User: The target is the ribosomal protein eL8/eL30/eS12/Gadd45 domain-containing protein from Nitrososphaeria archaeon.
Target sequence: MYTWRRKALSRTEDEALLQGIESSLGVITKTGKIVFGARNVEWALRGRRVKVVLTAKNAPPAIRARICSLTSKKGIPTFKSHKSNMELGEECGRPHMISTLAILDFGGSLVGQRLK
Starting minibinder, the first template: PPRLPRDSPRARRFRRLSRRAMRRLGISRARVRRSWEYFRRNPELIDGYLDLLEAMVREGLGARAA

The two are predicted to dock like this:
């Protein structure tokens, strides 16, 4: 029986999905809709259709905990990015650090077609 | 929207937290300057960023004590 294969494939699939989102942030920023910053993400979670949330590798734990509490209540996927808040800022064309972002519209990204 | 004045309370808080972040977290002066220019032109976004800076500086201080 291949229980280790099933676990490895599930982890590999989650990893590939996260990697696809991370590599598409530039396209999503240009053609879709992303909300940046924990305050704005919390606001979006209350009244907008948020499809996925990312937190930076080095996001402050209290901020991550509050975001995860909100997203779990709504069943919204949340990923801990492999990228630092500096790297996320750069990927999104911003000069500042971004510790939390929410994707509302994947735009022209192929990754969004797989999620909804 | 009007740019943030350099002597506003938010500008002072940005400078204060940025100095701490450069010392404690290694954020470069060049990045601080670019971030300031962005938020000066996009003032509606600065409060959330200041909260992030404060949390990061606080967490770094706690991490050293451990």
């Amino acid at each position: 029986m291949y229980t280790w294969r099933r676990k490895a494939l599930s982890r590999t699939e989650d990893e590939a999905l996260l990697q696809g989102i991370e590599s598409s942030l530039g396209v999503i920023t240009k053609t879709g809709k992303i909300v940046f910053g924990a305050r704005n993400v919390e606001w979006a979670l209350r009244g907008r259709r948020v499809k996925v949330v990312l937190t930076a590798k080095n996001a402050p734990p209290a901020i991550r905990a509050r975001i995860c509490s909100l997203t779990s209540k709504k069943g919204i996927p949340t990923f801990k990015s492999h990228k630092s808040n500096m790297e996320l800022g750069e990927e999104c064309g911003r000069p500042h650090m971004i510790s939390t972002l929410a994707i509302l519209d994947f735009g022209g990204s192929l990754v969004g077609q797989r999620l909804k | 929207p009007p740019r943030l004045p350099r002597d506003s309370p938010r500008a002072r808080r940005f400078r204060r937290l940025s100095r701490r972040a450069m010392r404690r977290l290694g954020i470069s002066r060049a990045r601080v300057r670019r971030s300031w220019e962005y938020f000066r032109r996009n003032p509606e976004l600065i409060d959330g960023y200041l909260d992030l800076l404060e949390a990061m500086v606080r967490e770094g201080l706690g991490a050293r004590a451990a």
The structures and binding effects discussed here all come from computation; none has been measured. The first mutant carries Y49W and D51L, two substitutions in the binder's third helix. How does it fare?

Model: It scores far below the template, so the template stays as it is. In the template, binder Y49 packs against target H96 and M97, while binder D51 forms a salt bridge with target R39. With both residues changed, the model no longer settles on a reliable placement for the binder, so there are no new contacts to compare. One likely factor is charge: leucine cannot pair with R39 as aspartate does. The two substitutions come together, though, so the larger aromatic ring at 49 may also contribute.

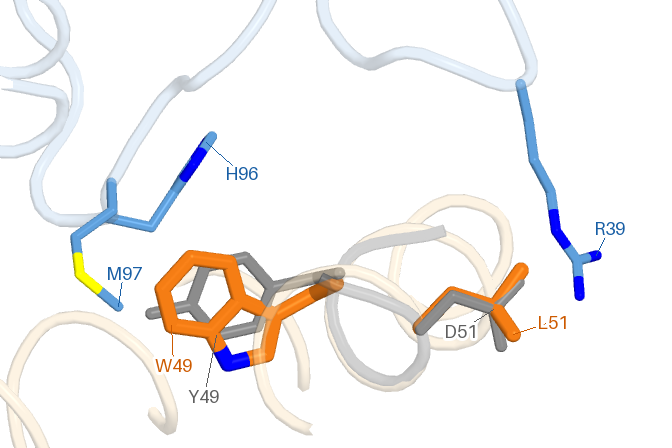
Y49W and D51L laid onto the earlier design's pose, with the old side chains in gray, the new ones in orange and target residues R39, H96 and M97 in blue. Here and below, any dashes link polar atoms that lie close in one sampled model; some don't hold up in repeat predictions, and the text doesn't count them.

User: The next mutant keeps Y49 and combines D51Y with E59R. Residue 59 is further along the same helix, where the template's glutamate packs against target P61. What happens with a tyrosine at 51 and a reversed charge at 59?

Model: Predicted binding is far weaker, and the template is kept. Again the binder has no dependable modelled position. Tyrosine is large and can make polar contacts, but it has no negative charge to offer target R39, so losing the salt bridge is a reasonable suspect here too. E59R is harder to judge: the glutamate's recorded contact is only packing against a proline, and nothing separates its effect from that of D51Y.

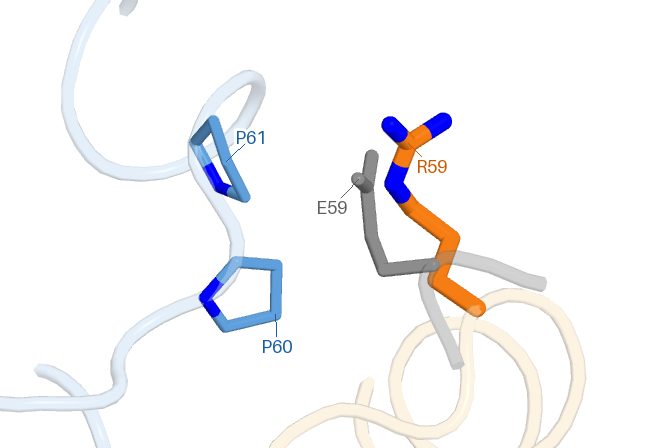
E59R, shown with target residues P60 and P61.

User: Now the second helix. Binder R31 packs on target M86 and forms a salt bridge with target E90. Binder S35 packs on target H96, and its side chain hydrogen-bonds to the backbone of target P95. The mutant carries R31Q and S35F. Does extra aromatic surface make up for the lost charge?

Model: Not according to the prediction: this mutant is expected to be a weaker binder, and the template does not change. Q31 keeps only marginal contact with M86 and has no salt bridge. F35 does gain surface, packing on target M86, P95 and H96, but it gives up the serine's hydrogen bond. Binder I27 also loses its packing on M86. The likely reason is that the added packing does not repay the polar interactions lost, although the pair cannot show which substitution costs more.

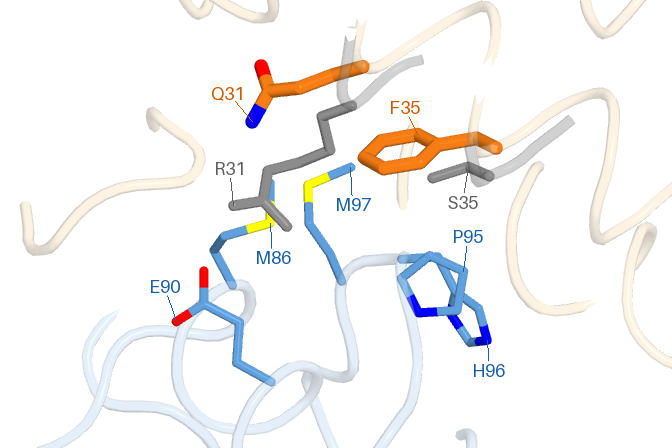
S35F and R31Q near target residues M86, E90, P95, H96 and M97.

User: The fourth mutant pairs F39L in helix 2 with G48D in helix 3. Template F39 packs on target H96, while G48 has only slight contact with target R39. What do a smaller hydrophobic residue and a new acid do?

Model: The mutant scores above the template and replaces it, so L39 and D48 are carried forward. L39 still packs on H96 despite its smaller size. D48 changes more: it packs on target G37 and R39, and its side chain hydrogen-bonds to the backbone of R39. Nearby, the backbone of binder E44 gains a hydrogen bond to target N40, while I27 loses its packing on M86. An acid beside a basic residue is a sensible match, which may help explain the gain, but F39L is not tested separately.

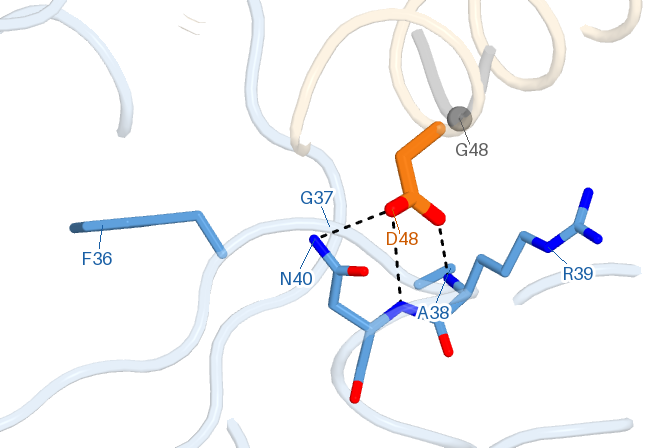
G48D beside target residues F36, G37, A38, R39 and N40.

User: Starting from that new template, the next mutant has L39M and L53F. Residue 39 faces target H96, and L53, in helix 3, only grazes target M97. Are these milder, still hydrophobic changes tolerated?

Model: No, predicted binding is much weaker, and L39 and L53 remain in the template. The direct contacts do not account for so large a drop: M39 still packs on H96, and F53 packs more fully on M97 than leucine does. Elsewhere, the E44 backbone hydrogen bond to target N40 disappears, as does packing between binder R64 and target M86. Those losses are consistent with a poorer fit, but they do not reveal which substitution is responsible.

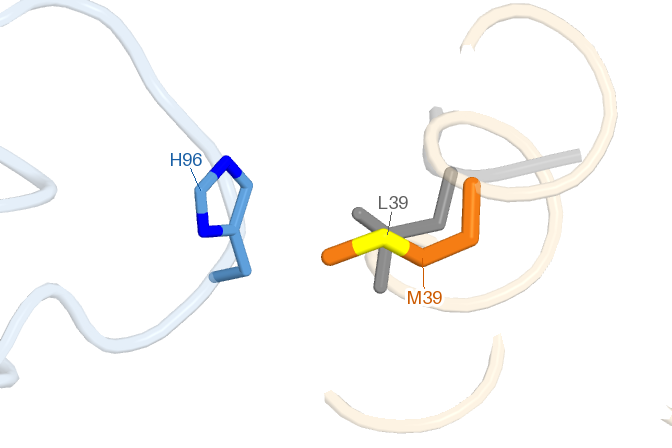
L39M facing target H96.

User: Next come R31N and L52F. In the current template, R31 packs on M86, pairs with E90 and also hydrogen-bonds through its side chain to the backbone of P95. L52, in helix 3, packs on target P60, M97 and S99. Does a shorter polar residue at 31 work with a bulkier ring at 52?

Model: The combination scores below the template, which therefore stays. N31 retains the packing on M86 and the hydrogen bond to the P95 backbone, but asparagine is uncharged and the salt bridge with E90 is gone. F52 keeps all the leucine's contacts and adds target N85. Against that, L39 loses its packing on H96, M56 loses N85, and the E44 backbone hydrogen bond to N40 goes. The larger ring may disturb its surroundings, but the paired change leaves that uncertain.

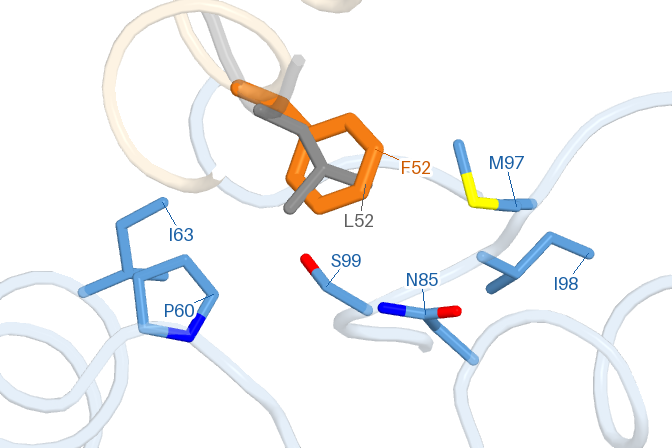
L52F among target residues P60, I63, N85, M97, I98 and S99.

User: Glutamine returns at position 31, this time with L61R. L61 sits in the loop after helix 3 and packs on target P60. How does R31Q behave in this setting?

Model: Predicted binding is essentially unchanged, so the template is retained. Q31 still packs on M86 but lacks both the salt bridge with E90 and the side-chain hydrogen bond to P95's backbone. R61 moves its packing from target P60 to P61. There are further losses: M56 from N85, R64 from M86, and the backbone hydrogen bond from binder A63 to target N58. The contact list alone would suggest a weaker binder, so it does not explain the near-equal result. It does suggest that R31 is not indispensable.

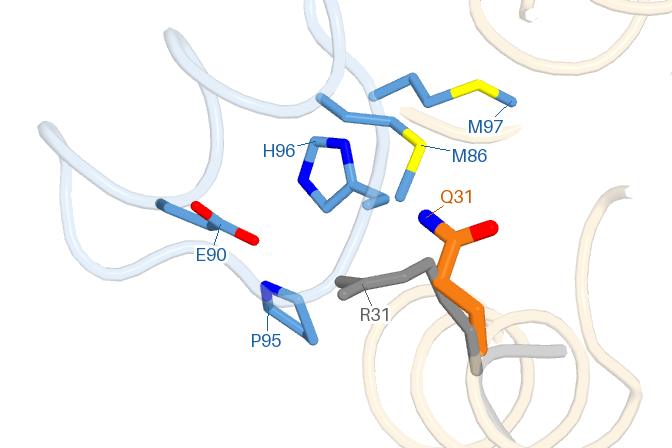
R31Q near target residues M86, E90, P95, H96 and M97.

User: The next mutant introduces Y49E and R64K. Y49 packs on target H96 and M97; R64, in the terminal loop, packs on M86 and forms salt bridges with target E87 and E90. Can an acid replace the ring, and can one basic residue replace another?

Model: This mutant is expected to be a weaker binder, and neither substitution is kept. E49 still packs on M97 but loses H96, while K64 makes only faint contact with target S84, M86 and E87 and forms no salt bridge. Binder L45 gains packing on H96, and L53 gains it on M97, without rescuing the score. Replacing an aromatic ring with a charged side chain probably suits the hydrophobic M97 poorly, although the weakened contacts at 64 could matter as well.

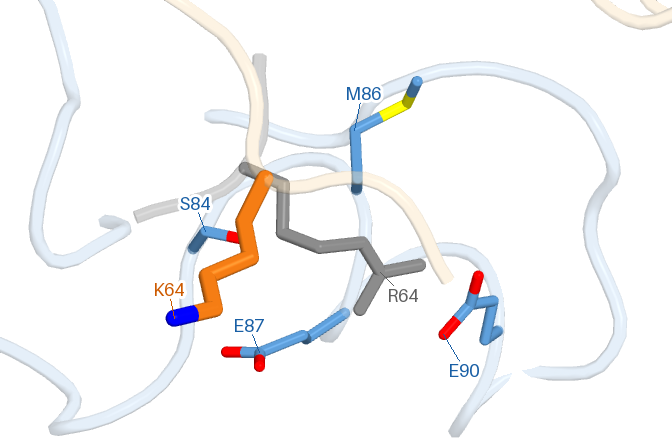
R64K beside target residues S84, M86, E87 and E90.

User: L61I and A63M both alter the terminal loop. L61 packs on P60, and the backbone of A63 hydrogen-bonds to target N58. Does more hydrophobic surface here improve the template?

Model: It leaves the prediction about level, so the template is unchanged. I61 packs on both N58 and P60. M63 keeps the backbone hydrogen bond to N58, adds one to S84, and packs on M86 and M97. The one recorded loss is the salt bridge between binder R64 and target E90. That lost charge pairing may offset some of the added contact, but the balance is not resolved by these contacts.

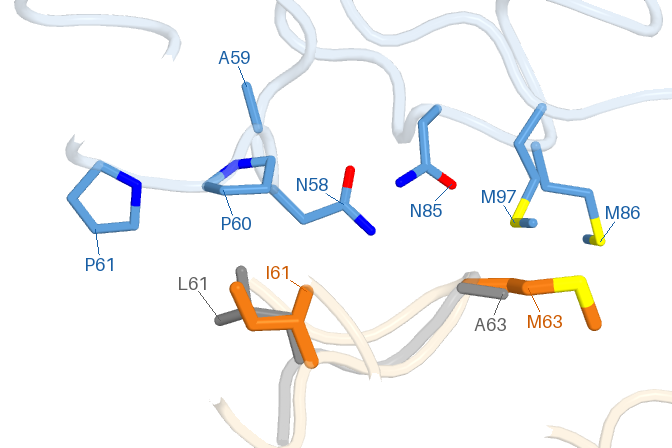
A63M and L61I among target residues N58, A59, P60, P61, N85, M86 and M97.

User: Next, L45V shortens a side chain that packs on target F36, and Y49F removes only the hydroxyl from the tyrosine. Both are in helix 3. Is the ring alone enough at position 49?

Model: The pair scores below the template, so L45 and Y49 stay. F49 preserves the packing on H96 and M97, and no target hydrogen bond is recorded for the tyrosine's hydroxyl, so its contacts show no clear penalty. V45 is left with only slight contact with target F36, N40 and R94, in keeping with its smaller size. R64 also loses M86. Reduced packing at 45 is a plausible contributor, but the result does not clear Y49F of blame.

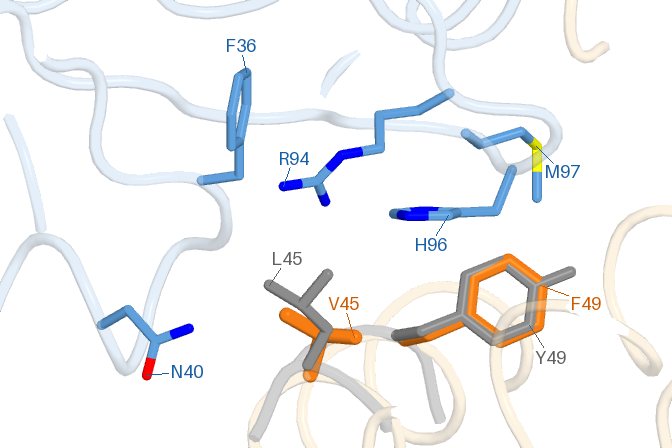
Y49F and L45V with target residues F36, N40, R94, H96 and M97.

User: The next mutant puts an aromatic residue at 31 and a flexible one at 52: R31Y with L52M. The template still has R31 contacting M86, E90 and the backbone of P95, and L52 packing on P60, M97 and S99. What changes?

Model: Predicted binding is far stronger, and this mutant becomes the template, carrying Y31 and M52 forward. Y31 gives up the salt bridge with E90 but packs on target M86, H96 and M97, and its side chain hydrogen-bonds to the backbone of H96 and M97. M52 keeps the same three packing partners as leucine. I27 regains M86, while the E44 backbone hydrogen bond to N40 and R64's packing on M86 are lost. Tyrosine's mix of aromatic surface and polarity plausibly suits this patch, though M52 may share the credit.

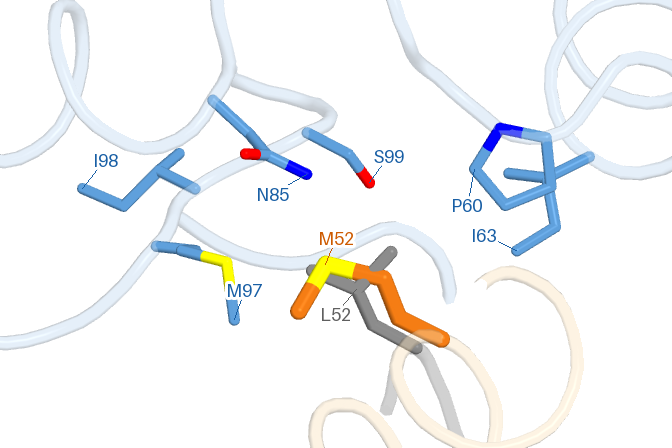
L52M beside target residues P60, I63, N85, M97, I98 and S99.

User: With that template, D48Q and D51K target the acidic side of helix 3. D48 packs on G37, A38 and R39 and hydrogen-bonds through its side chain to the backbone of A38 and R39. D51 holds the salt bridge with R39. Can neutral and basic residues serve instead?

Model: They score far below the template, which keeps both aspartates. The model finds no trustworthy placement for this mutant, so replacement contacts cannot be read. Charge offers a simple inference: K51 would bring a positive side chain towards the positive R39, where the template has an attraction. Q48 removes another negative charge, but its separate contribution is unknown.

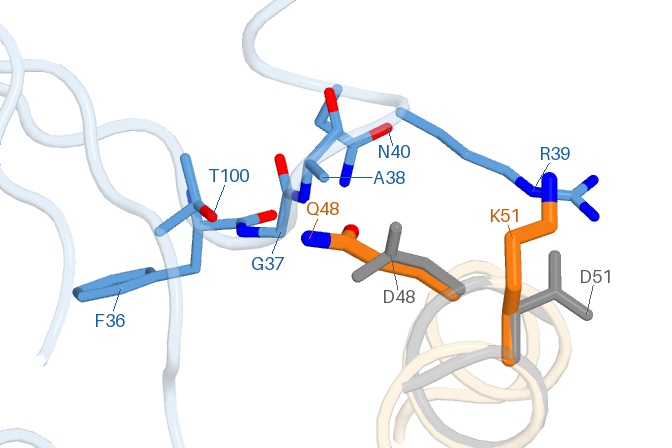
D48Q and D51K laid onto the earlier design's pose, near target residues F36, G37, A38, R39, N40 and T100.

User: Y38R and D47E come next. Y38, in helix 2, packs on target R94, P95 and H96 and hydrogen-bonds to R94. D47, in helix 3, only skims R39. Is a positive charge at 38 damaging?

Model: Not measurably in the prediction: the mutant and template come out about equal, and the template is kept. R38 still packs on P95 and H96 but lies close to the like-charged R94, with the tyrosine's hydrogen bond gone. E47 now packs on R39, an opposite-charge neighbor. Y31 also loses its hydrogen bond to H96's backbone, and Y49 loses H96. The gain at 47 may offset some of the losses, but the pair does not prove that R38 is harmless.

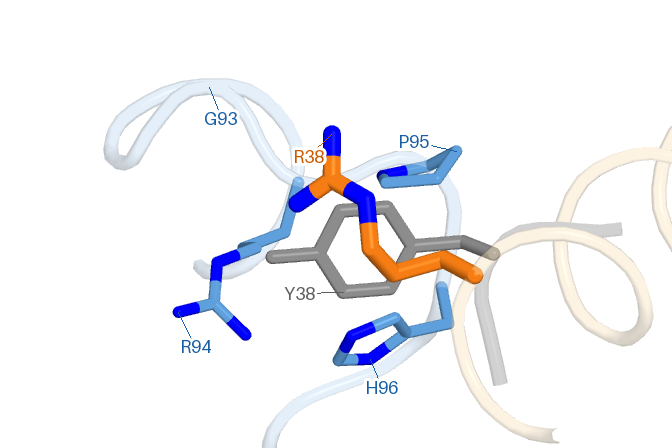
Y38R beside target residues G93, R94, P95 and H96.

User: Now for two loop positions, N42H and A63P. In the current template neither N42 nor A63 has a steady contact with the target. Does stiffening the loop at 63 matter?

Model: The mutant is expected to be a stronger binder and becomes the template, with H42 and P63 retained. H42 still has no steady target contact. P63 packs on target M86, and its backbone hydrogen-bonds to S84. The E44 backbone hydrogen bond to N40 returns, while I27 loses M86. Proline's limited flexibility may help hold the loop in place, and the new direct contacts are at 63, but N42H could still act indirectly.

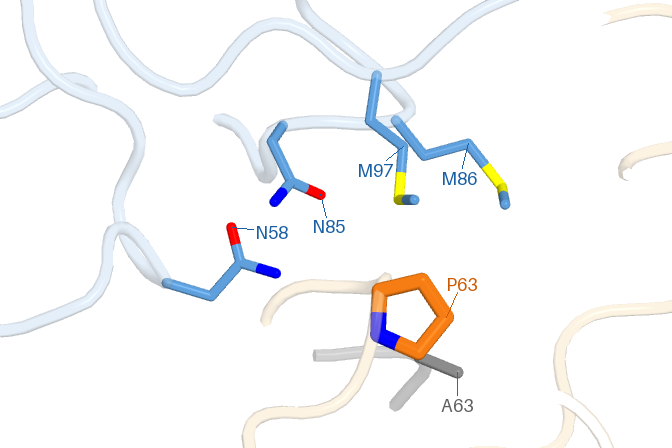
A63P near target residues N58, N85, M86 and M97.

User: Back in helix 2, R34W and L39N are combined. R34 barely reaches P95; L39 packs on H96. How do a large ring and a polar replacement perform?

Model: Predicted binding falls sharply, and the template keeps R34 and L39. W34 gains no more than the same slight contact with P95, and N39 has only a weak touch on H96. The backbone of S35 gains a hydrogen bond with the backbone of P95, while E44's backbone loses its bond to N40. Swapping a hydrophobic side chain for a polar one probably weakens the packing at H96, but R34W may also play a part.

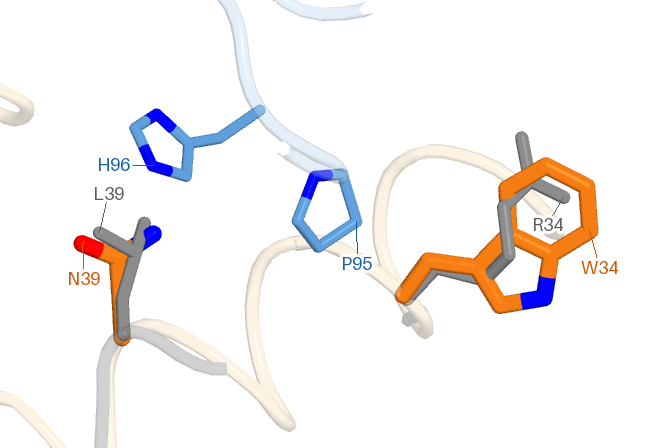
L39N and R34W with target residues P95 and H96.

User: S35K and L53A form the next mutant. S35 packs on H96 and hydrogen-bonds to P95's backbone; L53 has only slight contact with M97. Does a long basic chain work at 35 while 53 is trimmed?

Model: It scores far below the template, so neither substitution is adopted. No reliable pose emerges, and the fate of the serine's contacts cannot be followed. Lysine is much larger than serine and adds a charge, which may be hard to fit in this spot. L53A also removes hydrophobic bulk, so the fall cannot be assigned to one position.

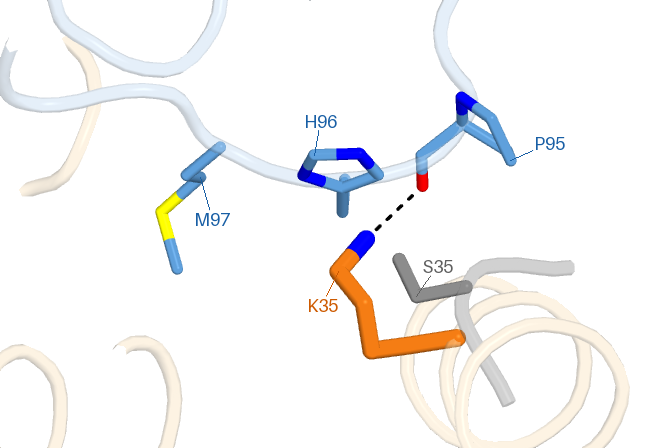
S35K near target residues P95, H96 and M97.

User: Which design is best overall, and what does it carry?

Model: The best is the template built from F39L, G48D, R31Y, L52M, N42H and A63P, and its predicted binding is far stronger than the starting design's.
Final design: PPRLPRDSPRARRFRRLSRRAMRRLGISRAYVRRSWEYLRRHPELIDDYLDMLEAMVREGLGPRAA

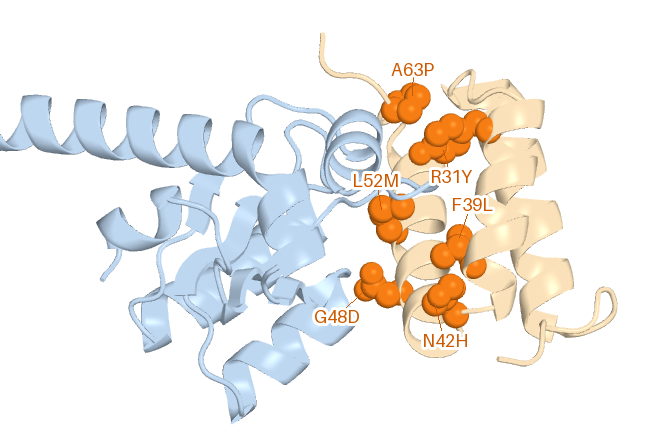
The whole final complex, with the target in pale blue, the binder in pale orange and the side chains that differ from the start as orange spheres.

User: What, then, does this target want from a binder?

Model: The predictions favor an acidic patch facing target R39. Keep aspartate at 51, since leucine, tyrosine and lysine all accompany steep drops, and aspartate at 48, where it also reaches the backbone of A38 and R39. Each of those tests includes another substitution, so the exact share of each residue is open.

Around H96 and M97, the favored surface is aromatic and hydrophobic, with selected polar contacts. Tyrosine at 31 belongs to the largest gain; glutamine and asparagine there never improve the score. Keep tyrosine at 49, leucine at 39 and the small, hydrogen-bonding serine at 35. More bulk is not automatically better: phenylalanine at 35 or 52 appears in weaker mutants, while methionine at 52 appears in a much stronger one. Leucine at 53 is also worth keeping, as both mutants that change it fall sharply, though its contacts do not explain why.

Near M86 and S84, proline at 63 is the favored loop choice, while position 61 tolerates change in the pairs tried. Avoid placing positive charge towards R39, losing hydrophobic contact at H96, or judging a substitution by its contact count alone. These are predicted preferences, and the paired changes leave several individual effects unsettled.